A tyrosine on a loop, wedged between a glutamine and a proline, is the landmark of this binding site. The target is a ribosomal protein eL8/eL30/eS12/Gadd45 domain-containing protein from unclassified Candidatus Altiarchaeales, and the design is a 91-residue minibinder. All structures and outcomes here are model predictions, plausible but never measured.

Target: MKKLTKNLDIMLKTGEALMGSNSVMKRLLTGKAKLVLFTENCPDDIKERVVYYSRLAKTPCHEIKASSLELGSMCKTQYPVSVMAIINQGDSEITELFK

Starting design: PRRAERKFRRLERRLERLERIVKRLGDPDALEDVKYHQFVLKELEEAYEKTKDDDSESARKLRNLVLRSQDIAEEKIDDLEREIRRKERRR

Co-folded model of the target and the binder:
Amino acid sequence: MKKLTKNLDIMLKTGEALMGSNSVMKRLLTGKAKLVLFTENCPDDIKERVVYYSRLAKTPCHEIKASSLELGSMCKTQYPVSVMAIINQGDSEITELFK
Amino acid sequence: PRRAERKFRRLERRLERLERIVKRLGDPDALEDVKYHQFVLKELEEAYEKTKDDDSESARKLRNLVLRSQDIAEEKIDDLEREIRRKERRR
Repeated sequence: MKKLTKNLDIMLKTGEALMGSNSVMKRLLTGKAKLVLFTENCPDDIKERVVYYSRLAKTPCHEIKASSLELGSMCKTQYPVSVMAIINQGDSEITELFK
Repeated sequence: PRRAERKFRRLERRLERLERIVKRLGDPDALEDVKYHQFVLKELEEAYEKTKDDDSESARKLRNLVLRSQDIAEEKIDDLEREIRRKERRR
């Protein structure tokens, strides 16, 4: 958790991410992301779609042990985030956390 | 505290009304957006309820985050309602 929070901060400062299920799914359909993350409390229907589209796009997709409120806090959005896509990791090592 | 609880109810009722409009329009993307905001409000309310009687520093920080998130949620729901109303007028 501390490593994830640190890497998210670095990635958001030096890289690029999309937040929200609609934005992430649109990106997966028309482009490729480096990594997709979803929270453990992500609604089941959203979770299923994210996994499906990530598989089609051949993009790594992982559940994190955090709530949407916690992920939002890590990203300093002040709003819950249930799904996010890493487009450019920048100076972070965030993709290495999930191998 | 009473103000936050009242606002949750107001925003929830507003989303219920928007859900009915969106179902009538047959717009699945808008329906997903409405349902996502319903999920978000439910998570915020649950976090608020779990911490409202807790005087710890961590609970106070979480409640403050919830209150800030509630304000942001209202803005996002305002934007969504404007979009839905625009689509309704075009019918």

Substitutions are always in the binder. Each mutant is built from and compared with the incumbent, the best design so far.

Do F39->V, A47->Y, L65->S and R68->E together weaken the interaction? On helix 2, F39 rests against target N41 and P43, and A47 grazes target L69. On helix 3, L65 meets target L69 and Q78, and R68 brushes Q78.

Result: Yes, predicted binding is far weaker, and no reliable complex emerges. Lost hydrophobic contact may contribute, but no single substitution can be blamed.

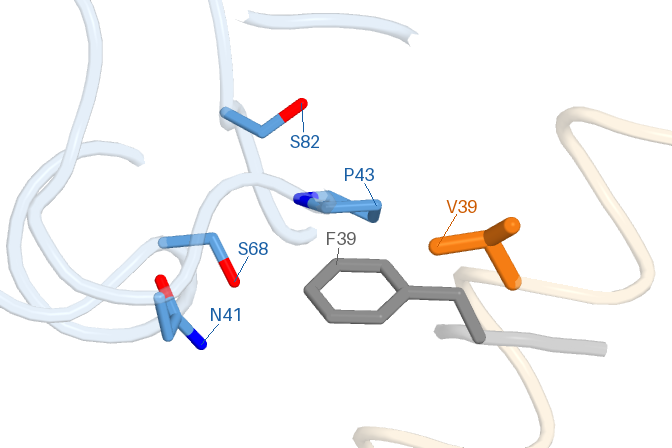
F39->V near target N41, P43, S68 and S82, with the old side chain gray, the new one orange and target residues blue. Only one of the repeated predictions is pictured each time, with dashes for its possible hydrogen bonds; a bond that most other predictions lack is treated as absent in the text.

If we swap in L44->F, does the binder hold on differently? L44, on helix 2, lies against target P80.

Result: Yes, it is predicted to lose much of its hold. Its placement becomes uncertain, perhaps because a rigid ring cannot fit where leucine does.

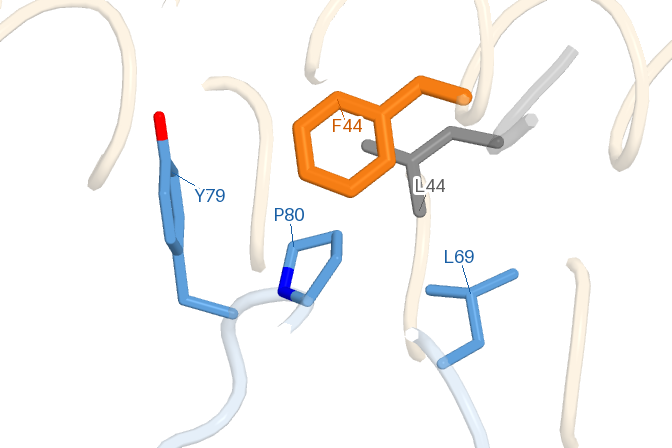
L44->F beside target L69, Y79 and P80.

Would you keep or drop L44->Y, which replaces the same leucine against target P80?

Result: Drop it; modelled binding suffers greatly, again without a dependable pose. Both aromatics fare alike, suggesting that the trouble is the ring rather than the hydroxyl.

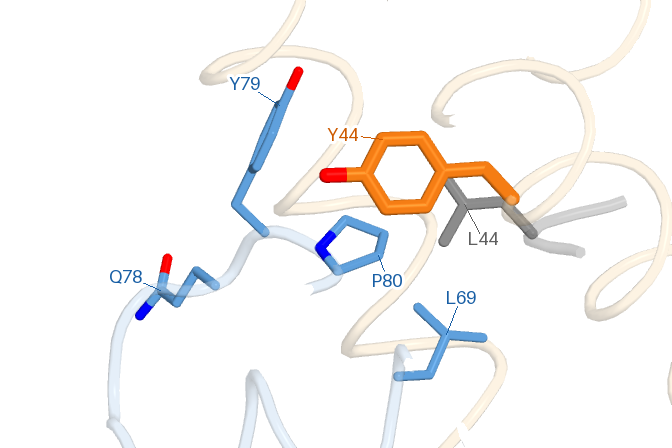
L44->Y beside target L69, Q78, Y79 and P80.

True or false: E43->W changes binding very little. E43, on helix 2, hydrogen-bonds to target N41 and the backbone of target S68 and L69.

Result: False; predicted binding deteriorates sharply, with no convincing complex. Tryptophan is bulky and probably cannot replace a carboxylate that accepts several hydrogen bonds.

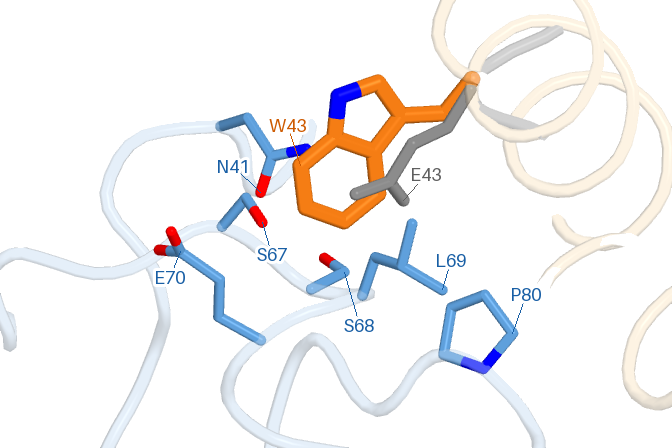
E43->W overlaid on the incumbent's pose, near target N41, S68, L69 and P80.

Before we order I72->T, does it hurt binding? I72, on helix 3, leans on target Q78 and Y79.

Result: No, it is predicted to help greatly, and this mutant becomes the incumbent. Threonine keeps both contacts and hydrogen-bonds to the Q78 backbone. Binder Y36 gains contacts with target Y79 and S82, while binder L44, L65 and S69 lose some of theirs. A smaller, polar residue may let the helices settle better on this loop.

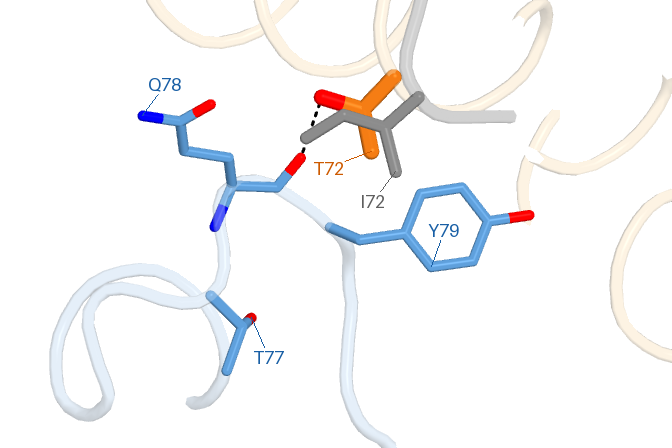
I72->T beside target T77, Q78 and Y79.

Does E32->L do anything to binding? E32, on helix 2, hydrogen-bonds to target S21 and forms a salt bridge with target R49.

Result: Yes, it weakens predicted binding. Leucine reaches target M25 and I46, but in this design that apparently does not repay the lost polar bonds.

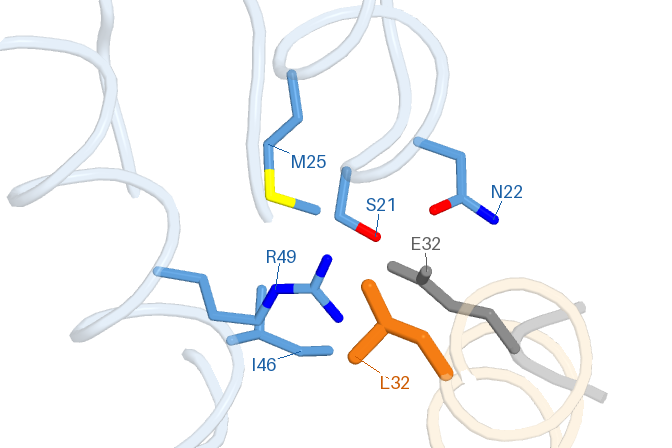
E32->L among target S21, M25, I46 and R49.

Does D53->N weaken the interaction? D53 sits in a binder loop, with no lasting target contact.

Result: No, the modelled interaction is essentially unaffected, and the incumbent stays. Asparagine also stays clear of the target, so the lost charge probably matters little.

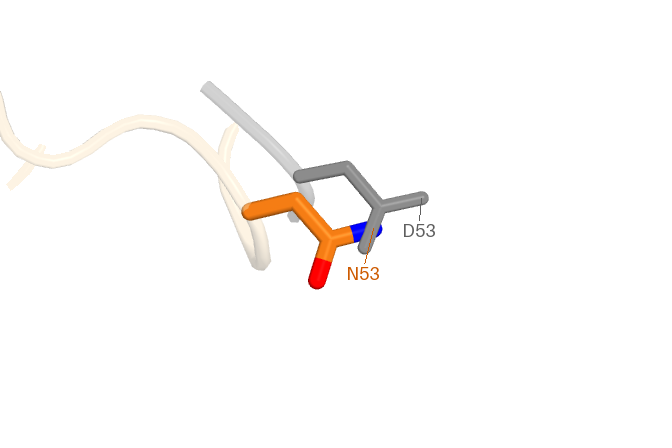
D53->N, with no target residue near enough to draw.

If we swap in E32->D, shortening the acid that bonds to target S21 and R49, does the hold change?

Result: Not really; the prediction is much as before, and E32 stays. Aspartate loses the S21 bond but keeps the R49 salt bridge, which may be the more useful of the two.

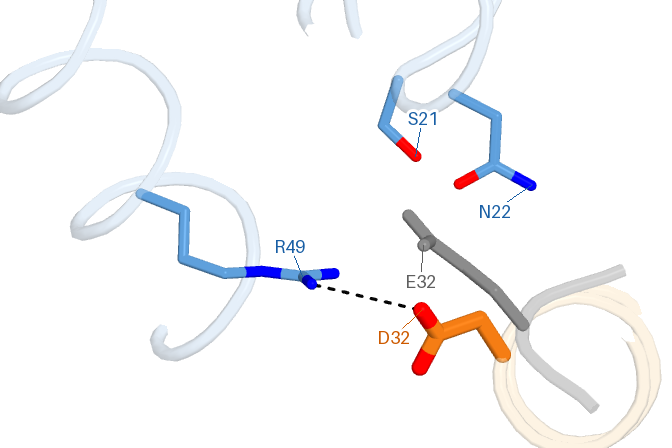
E32->D near target S21, N22 and R49.

Would you keep or drop F39->H, V40->A, L41->V and R68->G as a set? Binder F39 touches target N41 and P43, and V40 sits on target Y79 and P80. Binder L41 has no steady partner, and R68 only skims target Q78.

Result: Keep it; predicted binding improves, and all four enter the incumbent. Histidine preserves the ring's contacts and adds hydrogen bonds to target S82 and the N41 backbone. Alanine still meets Y79 and P80, while V41 and G68 make no steady contact. A polar ring may suit this edge, but the credit belongs to the set.

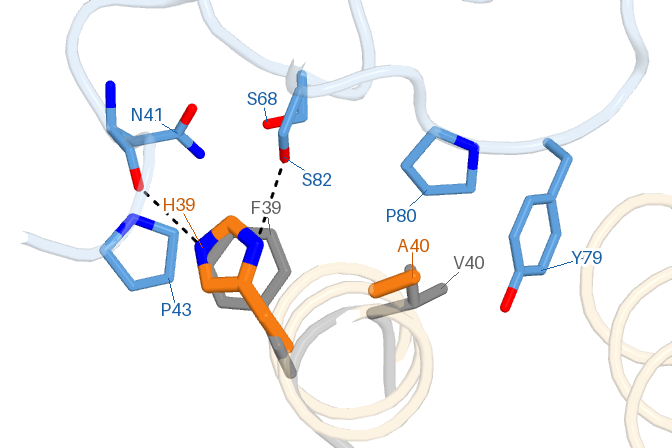
F39->H and V40->A near target N41, P43, Y79, P80 and S82.

True or false: on this incumbent, E32->L changes binding very little. E32 still bonds to target S21 and R49, and also touches target N22 and M25.

Result: True, as modelled, so E32 remains. Leucine contacts target M25, I46 and R49, while binder D29 switches its salt bridge from target K26 to R49. That compensation may explain why a previously costly substitution is now neutral.

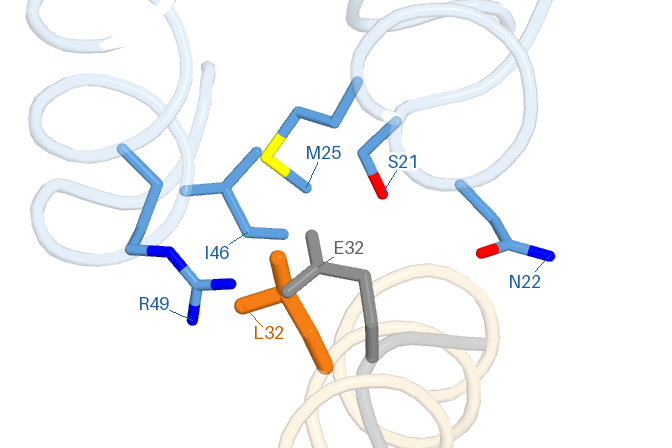
E32->L near target N22, M25, I46 and R49.

Before we order E43->R, S69->I, A73->N and K76->L together, do they hurt binding? E43 bonds to target N41, S68 and L69. On helix 3, S69 bonds to the target Q78 backbone, and A73 and K76 flank target Y79.

Result: Yes, predicted binding suffers badly, and no trustworthy pose is found. Arginine cannot accept hydrogen bonds as glutamate does, nor can isoleucine replace serine's hydroxyl, but the four effects cannot be separated.

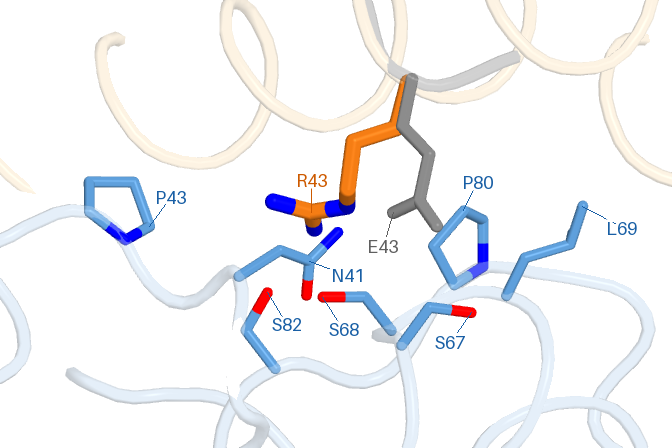
E43->R overlaid on the incumbent's pose, near target N41, S68 and L69.

Does E32->I do anything to binding? It replaces the glutamate that bonds to target S21 and R49 and touches N22 and M25.

Result: Yes, it strengthens predicted binding and joins the incumbent. Isoleucine nestles against target M25, I46 and R49, which also gains a salt bridge from binder D29 and contact from binder P28. Leucine has the same partners without the benefit, so the contacts alone do not explain this; isoleucine's branching may fit better.

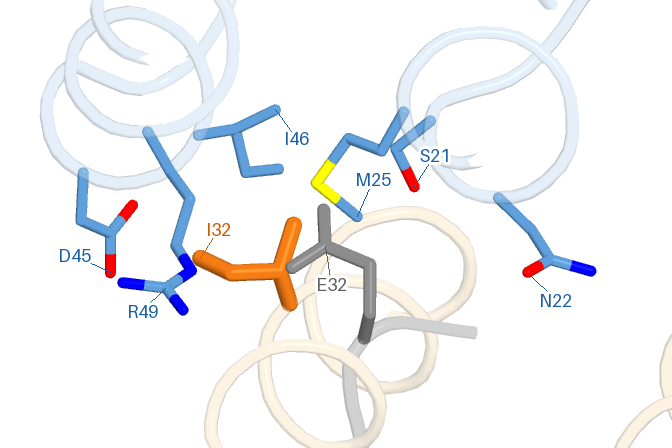
E32->I among target M25, I46 and R49.

Does A40->F weaken the interaction? A40, on helix 2, faces target Y79 and P80.

Result: Yes, the modelled interaction is much weaker. Phenylalanine additionally reaches target S68, V81 and S82, but binder P28 and D29 lose contacts farther along the helix. The ring probably shifts the helix, so touching more residues need not mean fitting better.

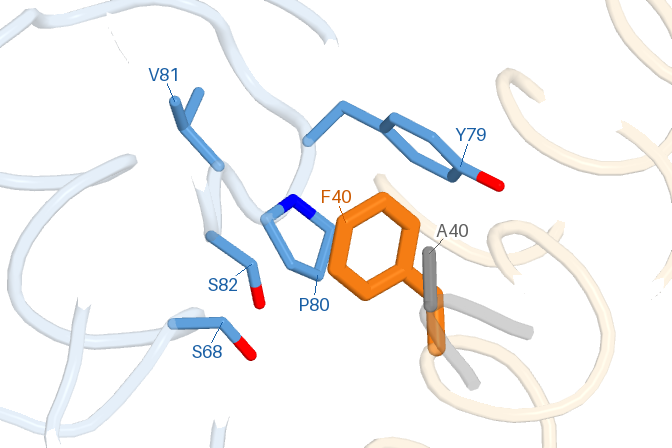
A40->F against target S68, Y79, P80, V81 and S82.

If we swap in A30->L, does the binder hold on differently? A30 is on helix 2 but has no steady target contact.

Result: Not really; the expected hold is unchanged, and A30 stays. Binder D33 gains a hydrogen bond to target N22, but leucine itself finds no partner, which likely explains the indifference.

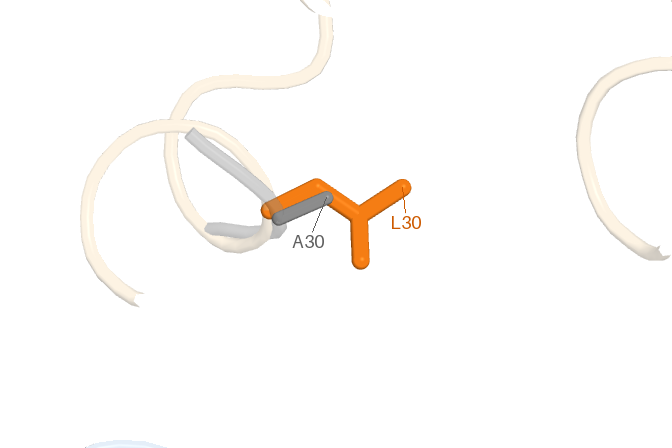
A30->L, with no target residue within drawing range.

Would you keep or drop P28->K, I32->E, K35->R and S69->A together? P28 touches target R49, and I32 meets target M25, I46 and R49. K35, also on helix 2, forms a salt bridge with target D45 and touches I46. S69 bonds to the target Q78 backbone.

Result: Drop them; predicted binding suffers. Glutamate regains its bonds to target S21 and R49, but K28 and R35 find no steady partners, and A69 only grazes the target loop. Undoing the isoleucine gain plausibly contributes, though the other losses may too.

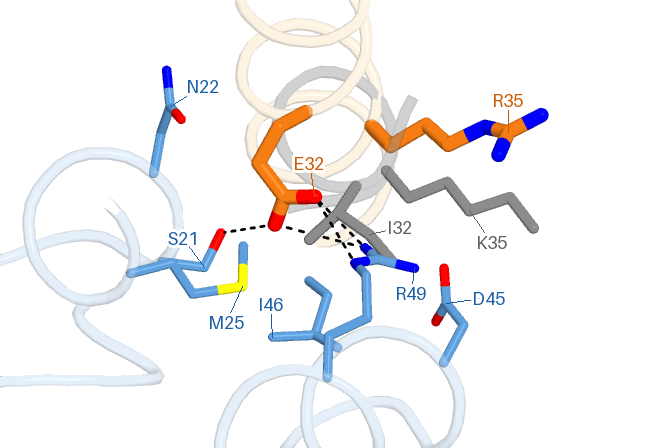
I32->E and K35->R near target S21, M25, D45, I46 and R49.

True or false: P28->A, H39->F, E43->D and L44->M together change binding very little. P28 touches target R49, H39 meets target N41 and P43, E43 bonds to target N41, S68 and L69, and L44 lies on target Y79 and P80.

Result: False; predicted binding deteriorates greatly. A28 loses R49, F39 loses the N41 backbone bond, and M44 retains only P80. D43 keeps the hydrogen bonds but no longer presses against L69. Small losses may add up, though none is isolated.

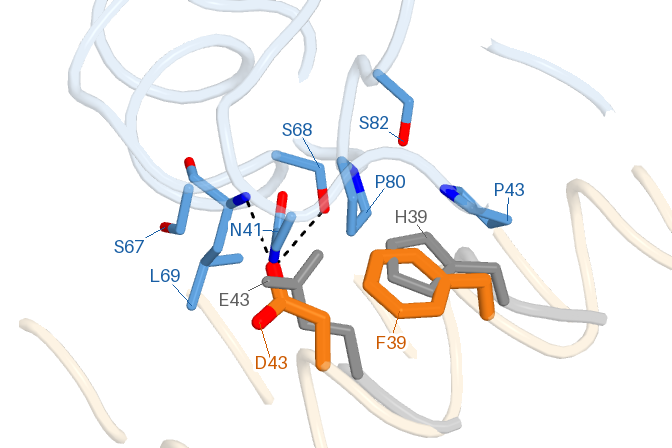
E43->D and H39->F near target N41, P43, S68 and L69.

The best design carries E32->I, F39->H, V40->A, L41->V, R68->G and I72->T. It is predicted to bind far better than the start, with a confidently modelled interface.

Final design: PRRAERKFRRLERRLERLERIVKRLGDPDALIDVKYHQHAVKELEEAYEKTKDDDSESARKLRNLVLGSQDTAEEKIDDLEREIRRKERRR

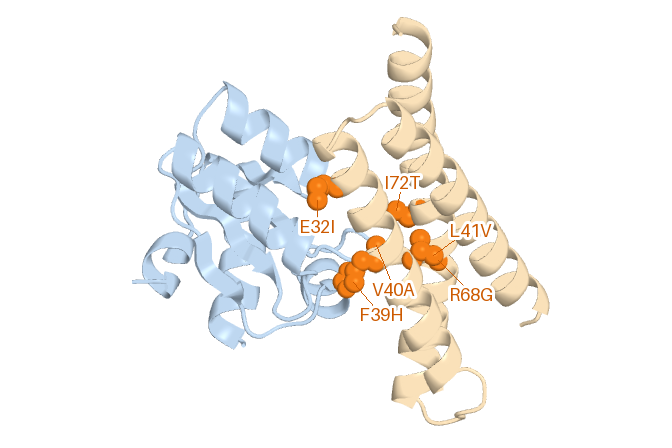
The final complex, with the target pale blue, the binder pale orange and side chains that differ from the start as orange spheres.

The predictions favor a binder that surrounds target Y79 and P80 with modest side chains: alanine at 40, leucine at 44 and threonine at 72. That threonine gives the clearest single gain, although in the final model it simply rests on Y79, with binder S69 bonding to the target Q78 backbone. Binder Y36, against target S82, and H37, bonded to Y79, are central but were never varied.

Near target N41, S68 and L69, the models favor hydrogen-bonding side chains: glutamate at 43 and, less certainly, histidine at 39. Over target M25 and I46 they favor isoleucine at 32, with binder D29 and K35 pairing with the nearby target charges R49 and D45. They argue against aromatic bulk at binder positions 40, 43 and 44, and show no benefit from the changes tried at 30 and 53, which lie outside the interface.